# Mutating an antibody Fv against a DUF7848 domain-containing protein

The target is a DUF7848 domain-containing protein: MSPRAVVRYVAHTVRHAPEGGITYEVFCSAYRCGAESGPQDAQEAAQDWALRHTGRTGHDLFRRVFTDHARVTRTDGPSHDPGRVGPGGGGRP

The starting Fv, with heavy (H:) and light (L:) chains each numbered sequentially, is: VH: EVQLVESGGGLVQPGGSLRLSCAASGFDLDDSVIHWVRQAPGKGLEWVARINPDNGYARYADSVKGRFTISADTSKNTAYLQMNSLRAEDTAVYYCARQPFGSPYSTDNREYWGQGTLVTVSS VL: DIQMTQSPSSLSASVGDRVTITCRASQDLSLLLNGELAWYQQKPGKAPKLLIYWADILESGVPSRFSGSGSGTDFTLTISSLQPEDFATYYCQQRSPRLSTFGQGTKVEIK

The predicted pose of the binder on its target:
């Protein structure tokens, strides 16, 4: 008769995955306008689009969307991944 | 005075290609979002694609992604729908429609639709 | 993906009747990026005509007998006193920058 297994929780970290980058988008919130910047690789590009849109339309409220990836890494001992750099965030653009 | 006129519809064989045009008058194309919406004979409305002509960014329905390309030429005040790899289920009347930004500098901020152009995909 | 389900699929009514058409979204539209609800009228052989946008805002030039209401997943188009020119098919549409979906339509016929 097999002994009952012991269950324990394994520690993990959640960090930004820099290989996915960050996507920046803005959407005009004016009723029925429907205008958008589209996905941009730089925050300034999305902001510049919004400023031009405001100049053209007078619309001044925008929803901003930032999209990145996260990585979950198991951390239950250095011997499992001895070459891994310690916990830390990726650079930001 | 605001008008949209679709053209370029017709009969095409499965696997063929067709380019639709949507000529705008009475407003500047880049003050609006431009849509294509289709309606199969006896059926309801199906959204196909949209474009922001001011920056060229486009979005597509899943049913046409990879086969259709929406574009705009603001110098000609015209939007286009390039349809490739056509299938029988693409048979429909195709409408273009204006979703205006709603600028206080515009004299007409109403949504307008063209009268449609028929695309028939048949052997 | 968002599905829009209209009810009823068709109805018969007399001139002067109050007509109500409902539209149900498969997801709460307030959770969509700039999600909104529009209503259209389409007569045979004609392009659709916008009646209502943002659930309850009447498009310019549309008669005041048309009104919209609702939020979240449940929306209603009301015609307060049906006129002969109102016999048509009505569509709801979920609109957001990322995706748009029409309901299947409701045909309004004269009794």
């Amino acid at each position: 008769m097999s002994p009952r297994a012991v269950v324990r929780y394994v520690a993990h970290t959640v960090r930004h995955a820099p290989e996915g980058g960050i996507t920046y988008e803005v959407f005009c919130s004016a009723y029925r306008c429907g205008a958008e910047s589209g996905p941009q690789d730089a925050q300034e590009a999305a902001q510049d689009w919004a400023l031009r849109h405001t100049g053209r339309t007078g619309h001044d409220l925008f929803r901003r969307v930032f999209t990145d990836h996260a990585r979950v890494t198991r951390t239950d001992g250095p011997s499992h991944d001895p070459g891994r750099v310690g916990p830390g965030g990726g650079g930001r653009p | 005075e605001v008008q949209l006129v679709e053209s370029g519809g017709g009969l095409v064989q499965p696997g063929g290609s067709l380019r639709l045009s949507c000529a705008a008058s009475g407003f500047d194309l880049d003050d609006s979002v431009i849509h294509w919406v289709r309606q199969a004979p006896g059926k309801g409305l199906e959204w196909v694609a949209r474009i922001n002509p001011d920056n060229g960014y486009a979005r597509y329905a899943d049913s046409v992604k990879g086969r259709f390309t929406i574009s705009a030429d603001t110098s000609k005040n015209t939007a286009y729908l390039q349809m490739n790899s056509l299938r029988a289920e693409d048979t429909a009347v195709y409408y273009c429609a204006r979703q205006p930004f709603g600028s206080p500098y515009s004299t007409d901020n109403r949504e307008y639709w063209g009268q449609g152009t028929l695309v028939t995909v048949s052997s | 993906d968002i599905q829009m389900t209209q009810s009823p699929s068709s109805l018969s009514a007399s001139v002067g009747d109050r007509v109500t058409i409902t539209c149900r979204a498969s997801q709460d539209l307030s959770l969509l990026l700039n999600g909104e609800l529009a209503w259209y009228q389409q007569k045979p052989g004609k392009a659709p005509k916008l009646l209502i946008y943002w659930a309850d805002i009447l498009e310019s030039g549309v008669p005041s007998r048309f009104s919209g209401s609702g939020s979240g997943t449940d929306f209603t188009l009301t015609i307060s006193s049906l006129q002969p020119e109102d016999f048509a098919t009505y569509y709801c549409q979920q609109r957001s920058p990322r995706l748009s979906t029409f309901g299947q339509g409701t045909k309004v016929e004269i009794k």

Every structure and binding effect here is a computer prediction, not a measurement.

## Trial 1: H:Pro100Phe and H:Phe101Leu

With H:Pro100Phe and H:Phe101Leu in CDR-H3, the design ranks far worse than the starting Fv, which remains the reference, the best design so far. H:Phe101 normally rests against target Cys33, Ala35, His53 and Thr57, while H:Pro100 only grazes the target. The variant cannot be placed reliably. Losing either the aromatic ring or proline's rigidity could be responsible.

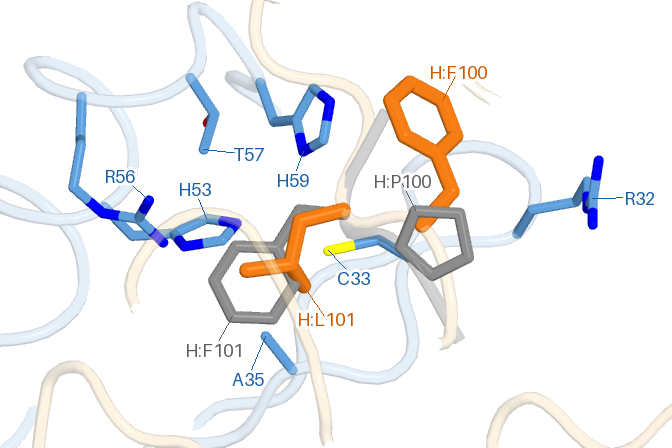
H:Pro100Phe and H:Phe101Leu, with old side chains in gray, new ones in orange, and target residues including Cys33, His53 and Thr57 in blue. These views use one predicted model apiece and draw its polar contacts as dashes; the text goes by what most predictions agree on, which may be fewer bonds.

## Trial 2: L:Leu33Phe and L:Tyr53Phe

L:Leu33Phe in CDR-L1 and L:Tyr53Phe in the framework leave the modelled interaction about the same, and neither is kept. L:Phe33 meets target Phe27, Arg63 and Val65 as leucine does, though L:Asn34 loses its hydrogen bond to the target Cys28 backbone. L:Phe53 still lies against target Arg32, suggesting that this contact needs no hydroxyl.

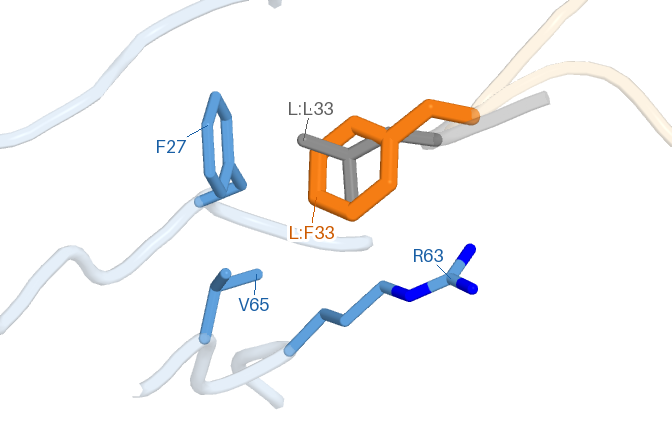
L:Leu33Phe beside target Phe27, Arg63 and Val65.

## Trial 3: H:Val33Gly and H:Phe101Ile

Pairing H:Val33Gly in CDR-H1 with H:Phe101Ile brings a large predicted loss. Glycine removes the side chain covering target Gly34, and isoleucine replaces the flat ring beside target His53 with a smaller, branched group. Both plausibly leave gaps, but no trustworthy complex emerges and their effects cannot be separated.

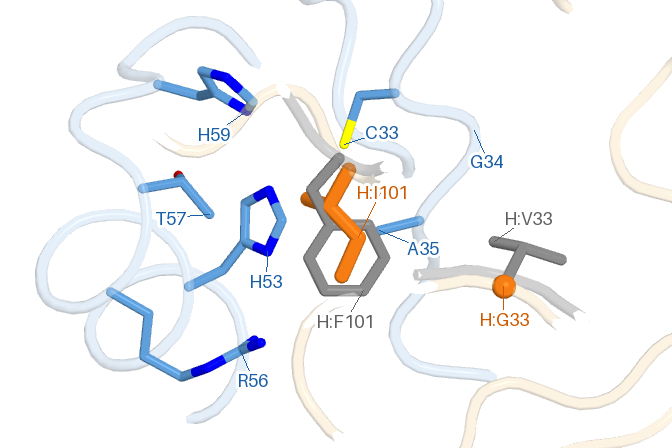
H:Val33Gly and H:Phe101Ile near target Cys33, Gly34, Ala35 and His53.

## Trial 4: H:Gly102Arg

On its own, H:Gly102Arg is expected to hurt badly. In the reference, this CDR-H3 glycine hydrogen-bonds through its backbone to target His59, whereas the variant has no well-defined binding position. There may be no room for a long side chain, or the loop may need glycine's unusual backbone freedom.

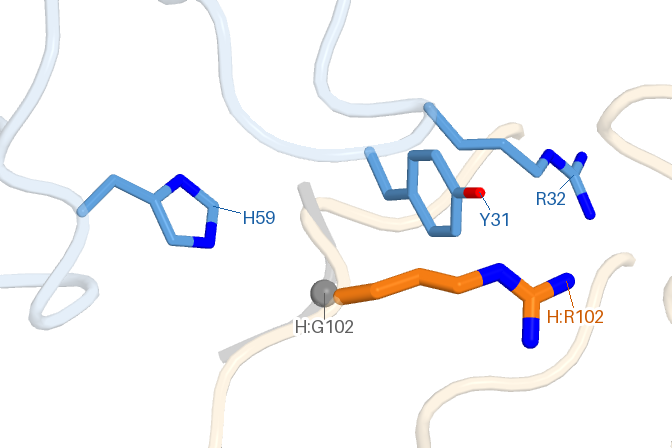
H:Gly102Arg with target Tyr31, Arg32 and His59.

## Trial 5: H:Tyr105Arg and L:Leu33Tyr

The modelled interaction gets weaker with H:Tyr105Arg and L:Leu33Tyr. H:Tyr105 in CDR-H3 leans on target Arg56, so arginine might bring like charges together. L:Tyr33 adds a polar hydroxyl where leucine meets target Phe27 and Val65. The new contacts are uncertain, and either mutation could carry the cost.

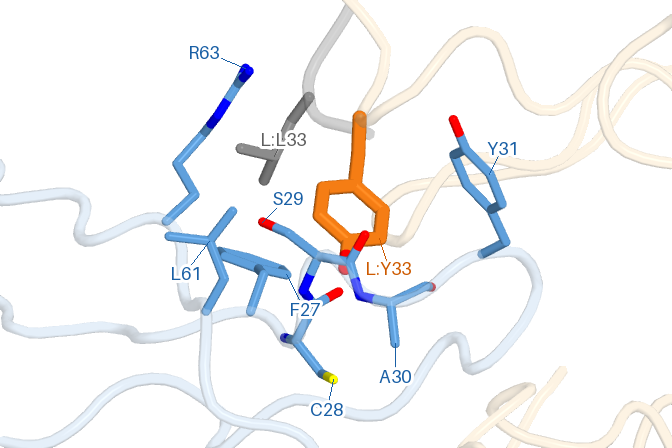
L:Leu33Tyr, overlaid on the reference pose, near target Phe27, Tyr31, Leu61 and Arg63.

## Trial 6: H:Asp30Asn and L:Glu36Ser

A design carrying H:Asp30Asn and L:Glu36Ser ranks far worse. H:Asp30 in CDR-H1 forms a salt bridge and a backbone hydrogen bond with target Arg56, while L:Glu36 in CDR-L1 brushes target Arg32. The variant's geometry is unresolved, but removing negative charge near these arginines is a likely cause.

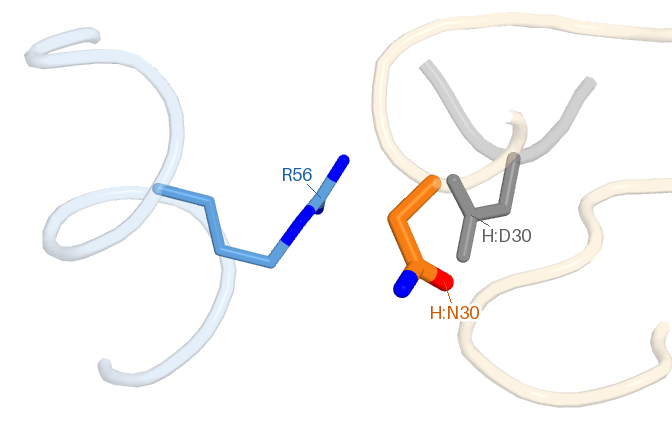
H:Asp30Asn beside target Arg56.

## Trial 7: L:Glu59Tyr

L:Glu59Tyr in CDR-L2 produces a large predicted loss. The glutamate forms a salt bridge with target Arg32 that neutral tyrosine cannot reproduce. With no dependable model of the new complex, the missing charge and the ring's bulk both remain possible explanations.

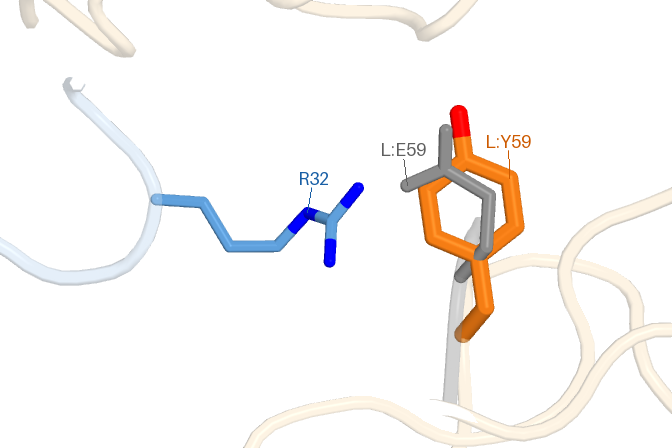
L:Glu59Tyr beside target Arg32.

## Trial 8: H:Gly102Gln, L:Leu32Trp, L:Trp54Phe and L:Glu59Tyr

Together, H:Gly102Gln, L:Leu32Trp, L:Trp54Phe and L:Glu59Tyr make the modelled interaction much weaker. In the reference, L:Leu32 skims target Arg63, L:Trp54 lies against target Tyr31, and H:Gly102 bonds to target His59. The variant's placement is unclear. Because L:Glu59Tyr is so costly alone, this trial says little about the other mutations.

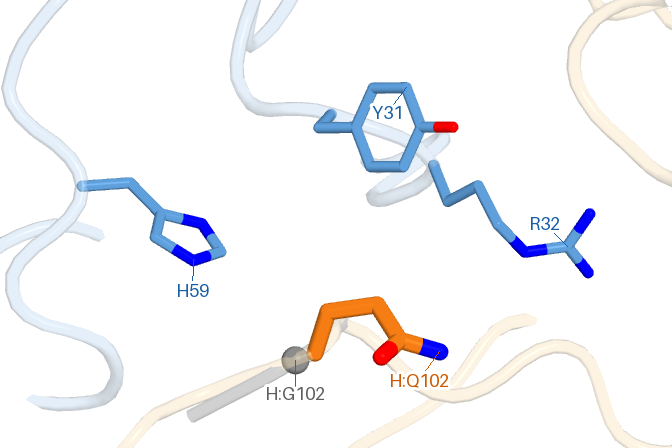
H:Gly102Gln with target Tyr31, Arg32 and His59.

## Trial 9: L:Leu33Tyr

Tested alone, L:Leu33Tyr ranks worse. Leucine's contacts with target Phe27, Arg63 and Val65 give way to an uncertain arrangement. Since phenylalanine is tolerated in trial 2, the hydroxyl is a likelier problem than the ring. This mutation could also account for trial 5, leaving the effect of H:Tyr105Arg unknown.

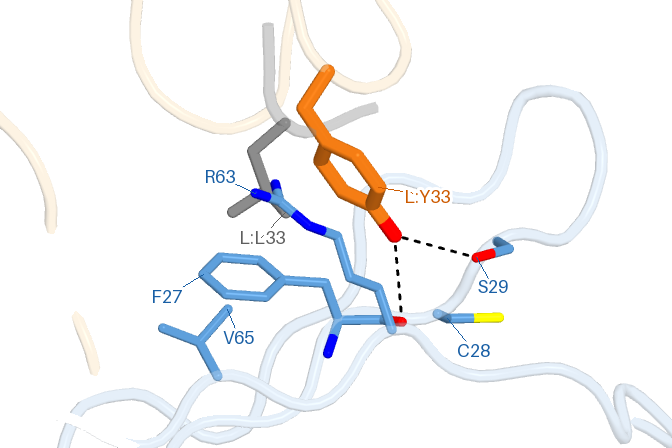
L:Leu33Tyr near target Phe27, Cys28, Ser29, Arg63 and Val65.

## Trial 10: L:Leu33Ile

L:Leu33Ile ranks better, and this design becomes the reference. Isoleucine keeps the packing against target Phe27 and Arg63 but not Val65, and the positive L:Arg95 now sits close to target Arg32. These contacts do not explain the predicted gain. A compact, nonpolar side chain branched near the backbone may simply suit the local shape.

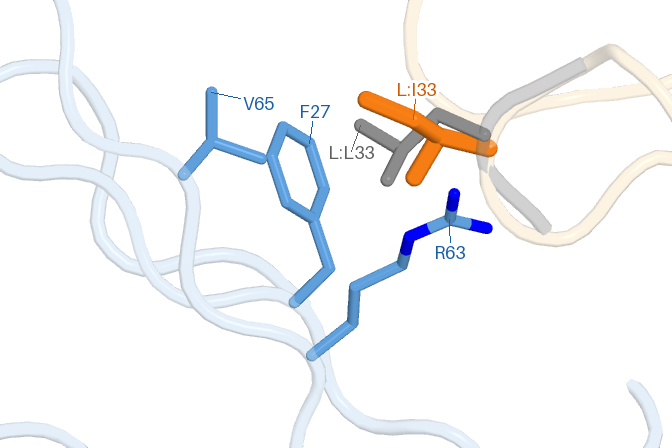
L:Leu33Ile beside target Phe27, Arg63 and Val65.

## Trial 11: H:Asn52Gln and H:Pro104Ile

With H:Asn52Gln and H:Pro104Ile, the modelled interaction gets stronger, and both join the reference. In CDR-H2, the longer glutamine preserves the hydrogen bond to the target Glu36 backbone and adds packing against target Ala35 and Glu36. In CDR-H3, where proline hardly reaches target Thr57, H:Ile104 makes a backbone-to-backbone hydrogen bond with it and covers target Gly58. Unlike proline, isoleucine has a backbone NH, which may enable this pairing.

Elsewhere, H:Asp54 gains a hydrogen bond to target Trp49 and H:Tyr105 reaches target Gly58, while H:Val33 loses its packing with target Gly34. Neither mutation can be credited alone.

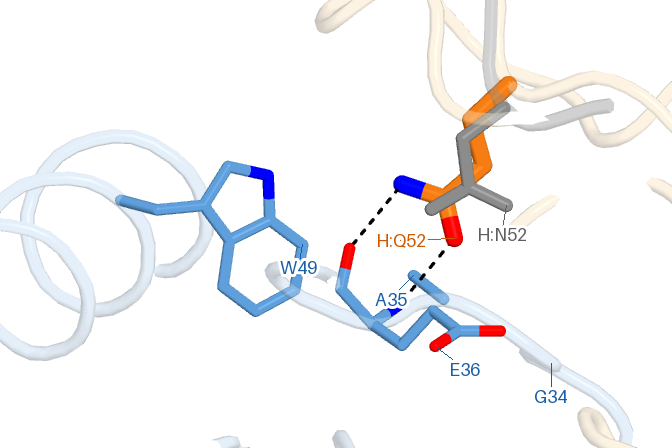
H:Asn52Gln with target Gly34, Ala35, Glu36 and Trp49.

## Trial 12: H:Tyr57Val

H:Tyr57Val in CDR-H2 is expected to make little difference, so the reference stands. Valine retains tyrosine's contacts with target Glu36 and Gly38 but falls short of Pro39. The large ring therefore seems dispensable here.

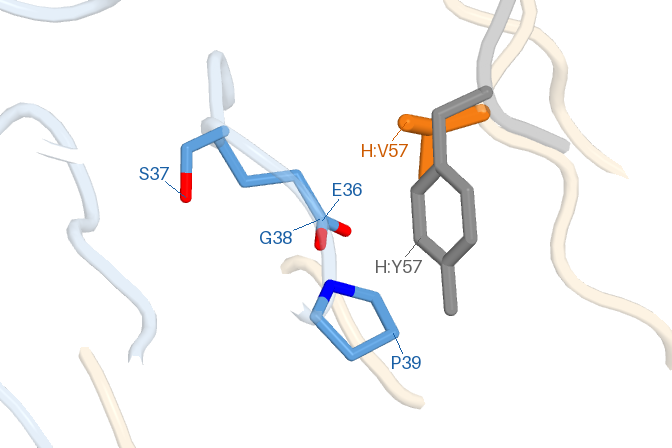
H:Tyr57Val along target Glu36, Ser37, Gly38 and Pro39.

## Trial 13: H:Phe101Met, L:Ile33Leu, L:Tyr53Arg and L:Ile57Leu

Combining H:Phe101Met, L:Ile33Leu, L:Tyr53Arg and L:Ile57Leu gives a large predicted loss. The set removes the ring beside target His53, undoes trial 10, swaps a tyrosine against target Arg32 for a like charge, and reshapes a side chain touching target Tyr31. No reliable structure apportions the blame, although every variant so far lacking H:Phe101 ranks far worse.

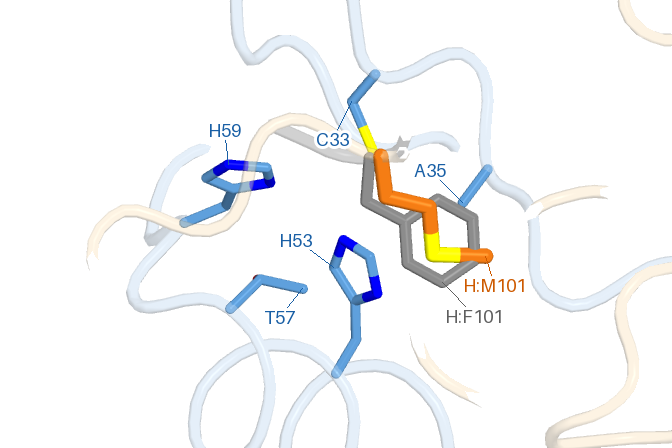
H:Phe101Met among target Cys33, Ala35, His53, Thr57 and His59.

## Trial 14: H:Tyr57Val and L:Glu36Asp

The ranking is essentially unchanged by H:Tyr57Val with L:Glu36Asp, and the pair is not adopted. Valine again meets target Glu36 and Gly38 without Pro39. The shorter L:Asp36 keeps its negative charge and, like glutamate, makes only marginal contact with target Arg32.

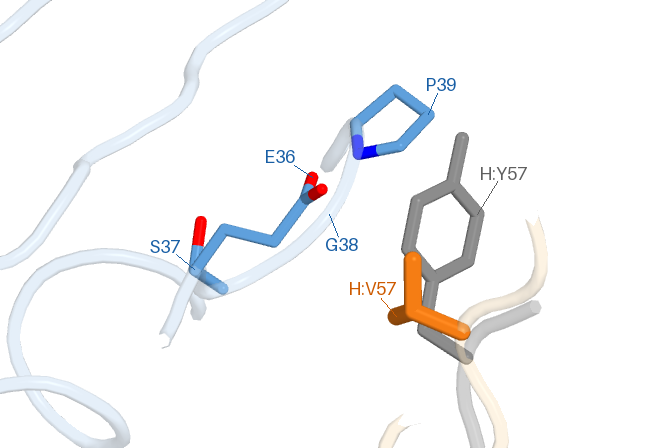
H:Tyr57Val beside the target stretch from Glu36 to Pro39.

## Trial 15: H:Asp54Leu, H:Tyr57Phe, H:Arg59Leu and L:Glu59Thr

H:Asp54Leu, H:Tyr57Phe, H:Arg59Leu and L:Glu59Thr are together expected to hurt. H:Leu59 gives up arginine's salt bridges to target Glu25 and Glu36, and L:Thr59 loses the bridge to target Arg32. H:Leu54 trades a hydrogen bond to target Trp49 for packing against target Arg56, while H:Phe57 keeps tyrosine's contacts.

Nearby, target Glu36 loses its salt bridge with H:Arg50 and its hydrogen bond with H:Asn55. L:Arg98 picks up target Glu36 and Phe27, apparently too little to replace the lost polar network.

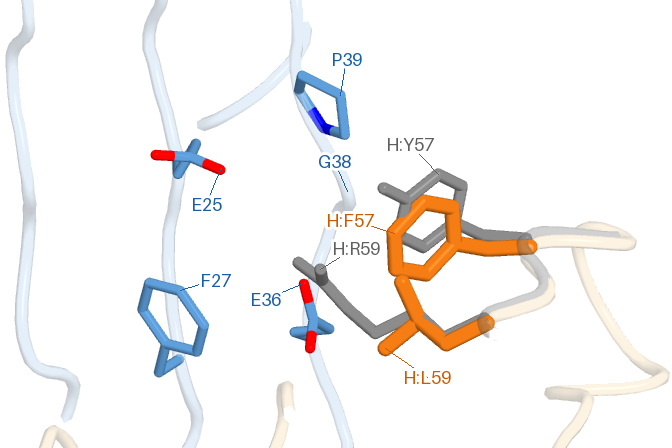
H:Tyr57Phe and H:Arg59Leu with target Glu25, Phe27, Glu36, Gly38 and Pro39.

## Trial 16: H:Ala58Thr

H:Ala58Thr brings no clear predicted gain or loss and is not kept. Although the position lies in CDR-H2, neither alanine nor threonine makes a lasting contact with the target, which probably explains the neutral result.

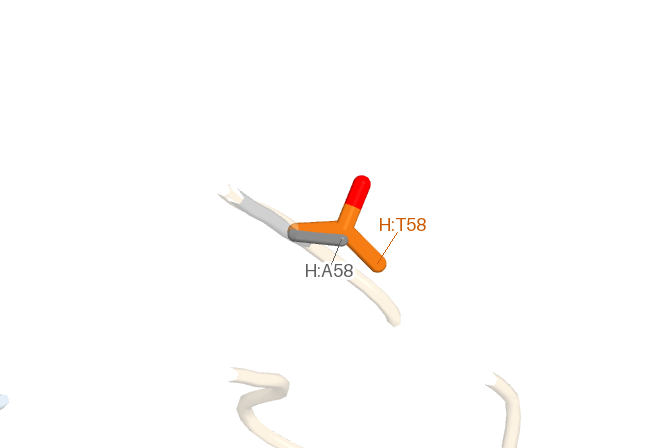
H:Ala58Thr, with no target residue near enough to show.

## Trial 17: H:Leu29Ile, H:Tyr57Val, L:Glu36Asp and L:Arg95Asn

H:Leu29Ile, H:Tyr57Val, L:Glu36Asp and L:Arg95Asn yield a predicted gain, and all enter the reference. In CDR-L3, L:Asn95 removes a positive charge near target Arg32 and touches it only lightly. That arginine now packs and forms a salt bridge with L:Asp36, bridges to H:Glu111 and hydrogen-bonds to L:Tyr40, while losing its bond to the H:Asn109 backbone.

H:Ile29, like leucine, has no stable target contact, and H:Val57 behaves as before. H:Val33 regains target Gly34, while H:Asp54 and H:Asn55 let go of target Trp49.

Since H:Tyr57Val with L:Glu36Asp is neutral in trial 14, the improvement appears to need at least one of the other mutations. Relief of repulsion by L:Arg95Asn is the more plausible reason, but no variant isolates it.

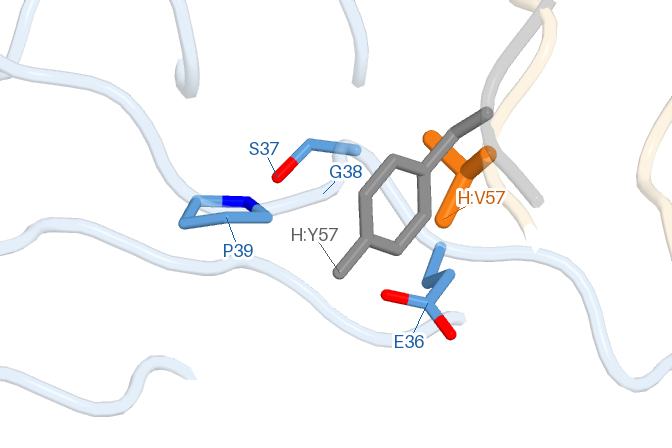
H:Tyr57Val next to target Glu36, Ser37, Gly38 and Pro39.

## The resulting design

The design from trial 17 is the best overall, ranking far better than the start with a confidently predicted interface. It carries H:Leu29Ile, H:Asn52Gln, H:Tyr57Val, H:Pro104Ile, L:Leu33Ile, L:Glu36Asp and L:Arg95Asn.

Its sequence is: VH: EVQLVESGGGLVQPGGSLRLSCAASGFDIDDSVIHWVRQAPGKGLEWVARIQPDNGVARYADSVKGRFTISADTSKNTAYLQMNSLRAEDTAVYYCARQPFGSIYSTDNREYWGQGTLVTVSS VL: DIQMTQSPSSLSASVGDRVTITCRASQDLSLLINGDLAWYQQKPGKAPKLLIYWADILESGVPSRFSGSGSGTDFTLTISSLQPEDFATYYCQQNSPRLSTFGQGTKVEIK

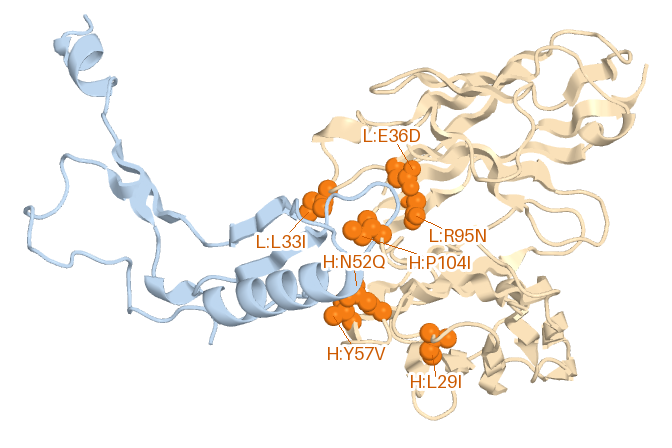
The whole final complex, with the target pale blue, the binder pale orange and side chains that differ from the start as orange spheres.

## What this target wants from a binder

Around target His53 and Thr57 to His59, the predictions favor aromatic H:Phe101, tiny H:Gly102 and a backbone able to hydrogen-bond at H:Ile104. The case for the phenylalanine and isoleucine rests on combined mutations.

They also favor complementary charges. Acidic H:Asp30 and H:Asp54 face target Arg56, while H:Arg50, H:Arg59 and L:Arg98 serve the patch formed by target Glu25 and Glu36, supported by the amide of H:Gln52. Target Arg32 is best accommodated by acidic and polar partners, with a neutral residue such as L:Asn95 nearby. Its partners can shift: the final salt bridges come from L:Asp36 and H:Glu111 rather than L:Glu59.

For packing, the favored design sets nonpolar L:Ile33 against target Phe27 and keeps L:Trp54 and L:Ile57 against target Tyr31, while H:Tyr57Val and H:Ala58Thr are tolerated. The predictions argue against H:Gly102Arg, L:Leu33Tyr and L:Glu59Tyr individually, and against combinations that remove the H:Phe101 ring or replace salt-bridging residues with neutral ones.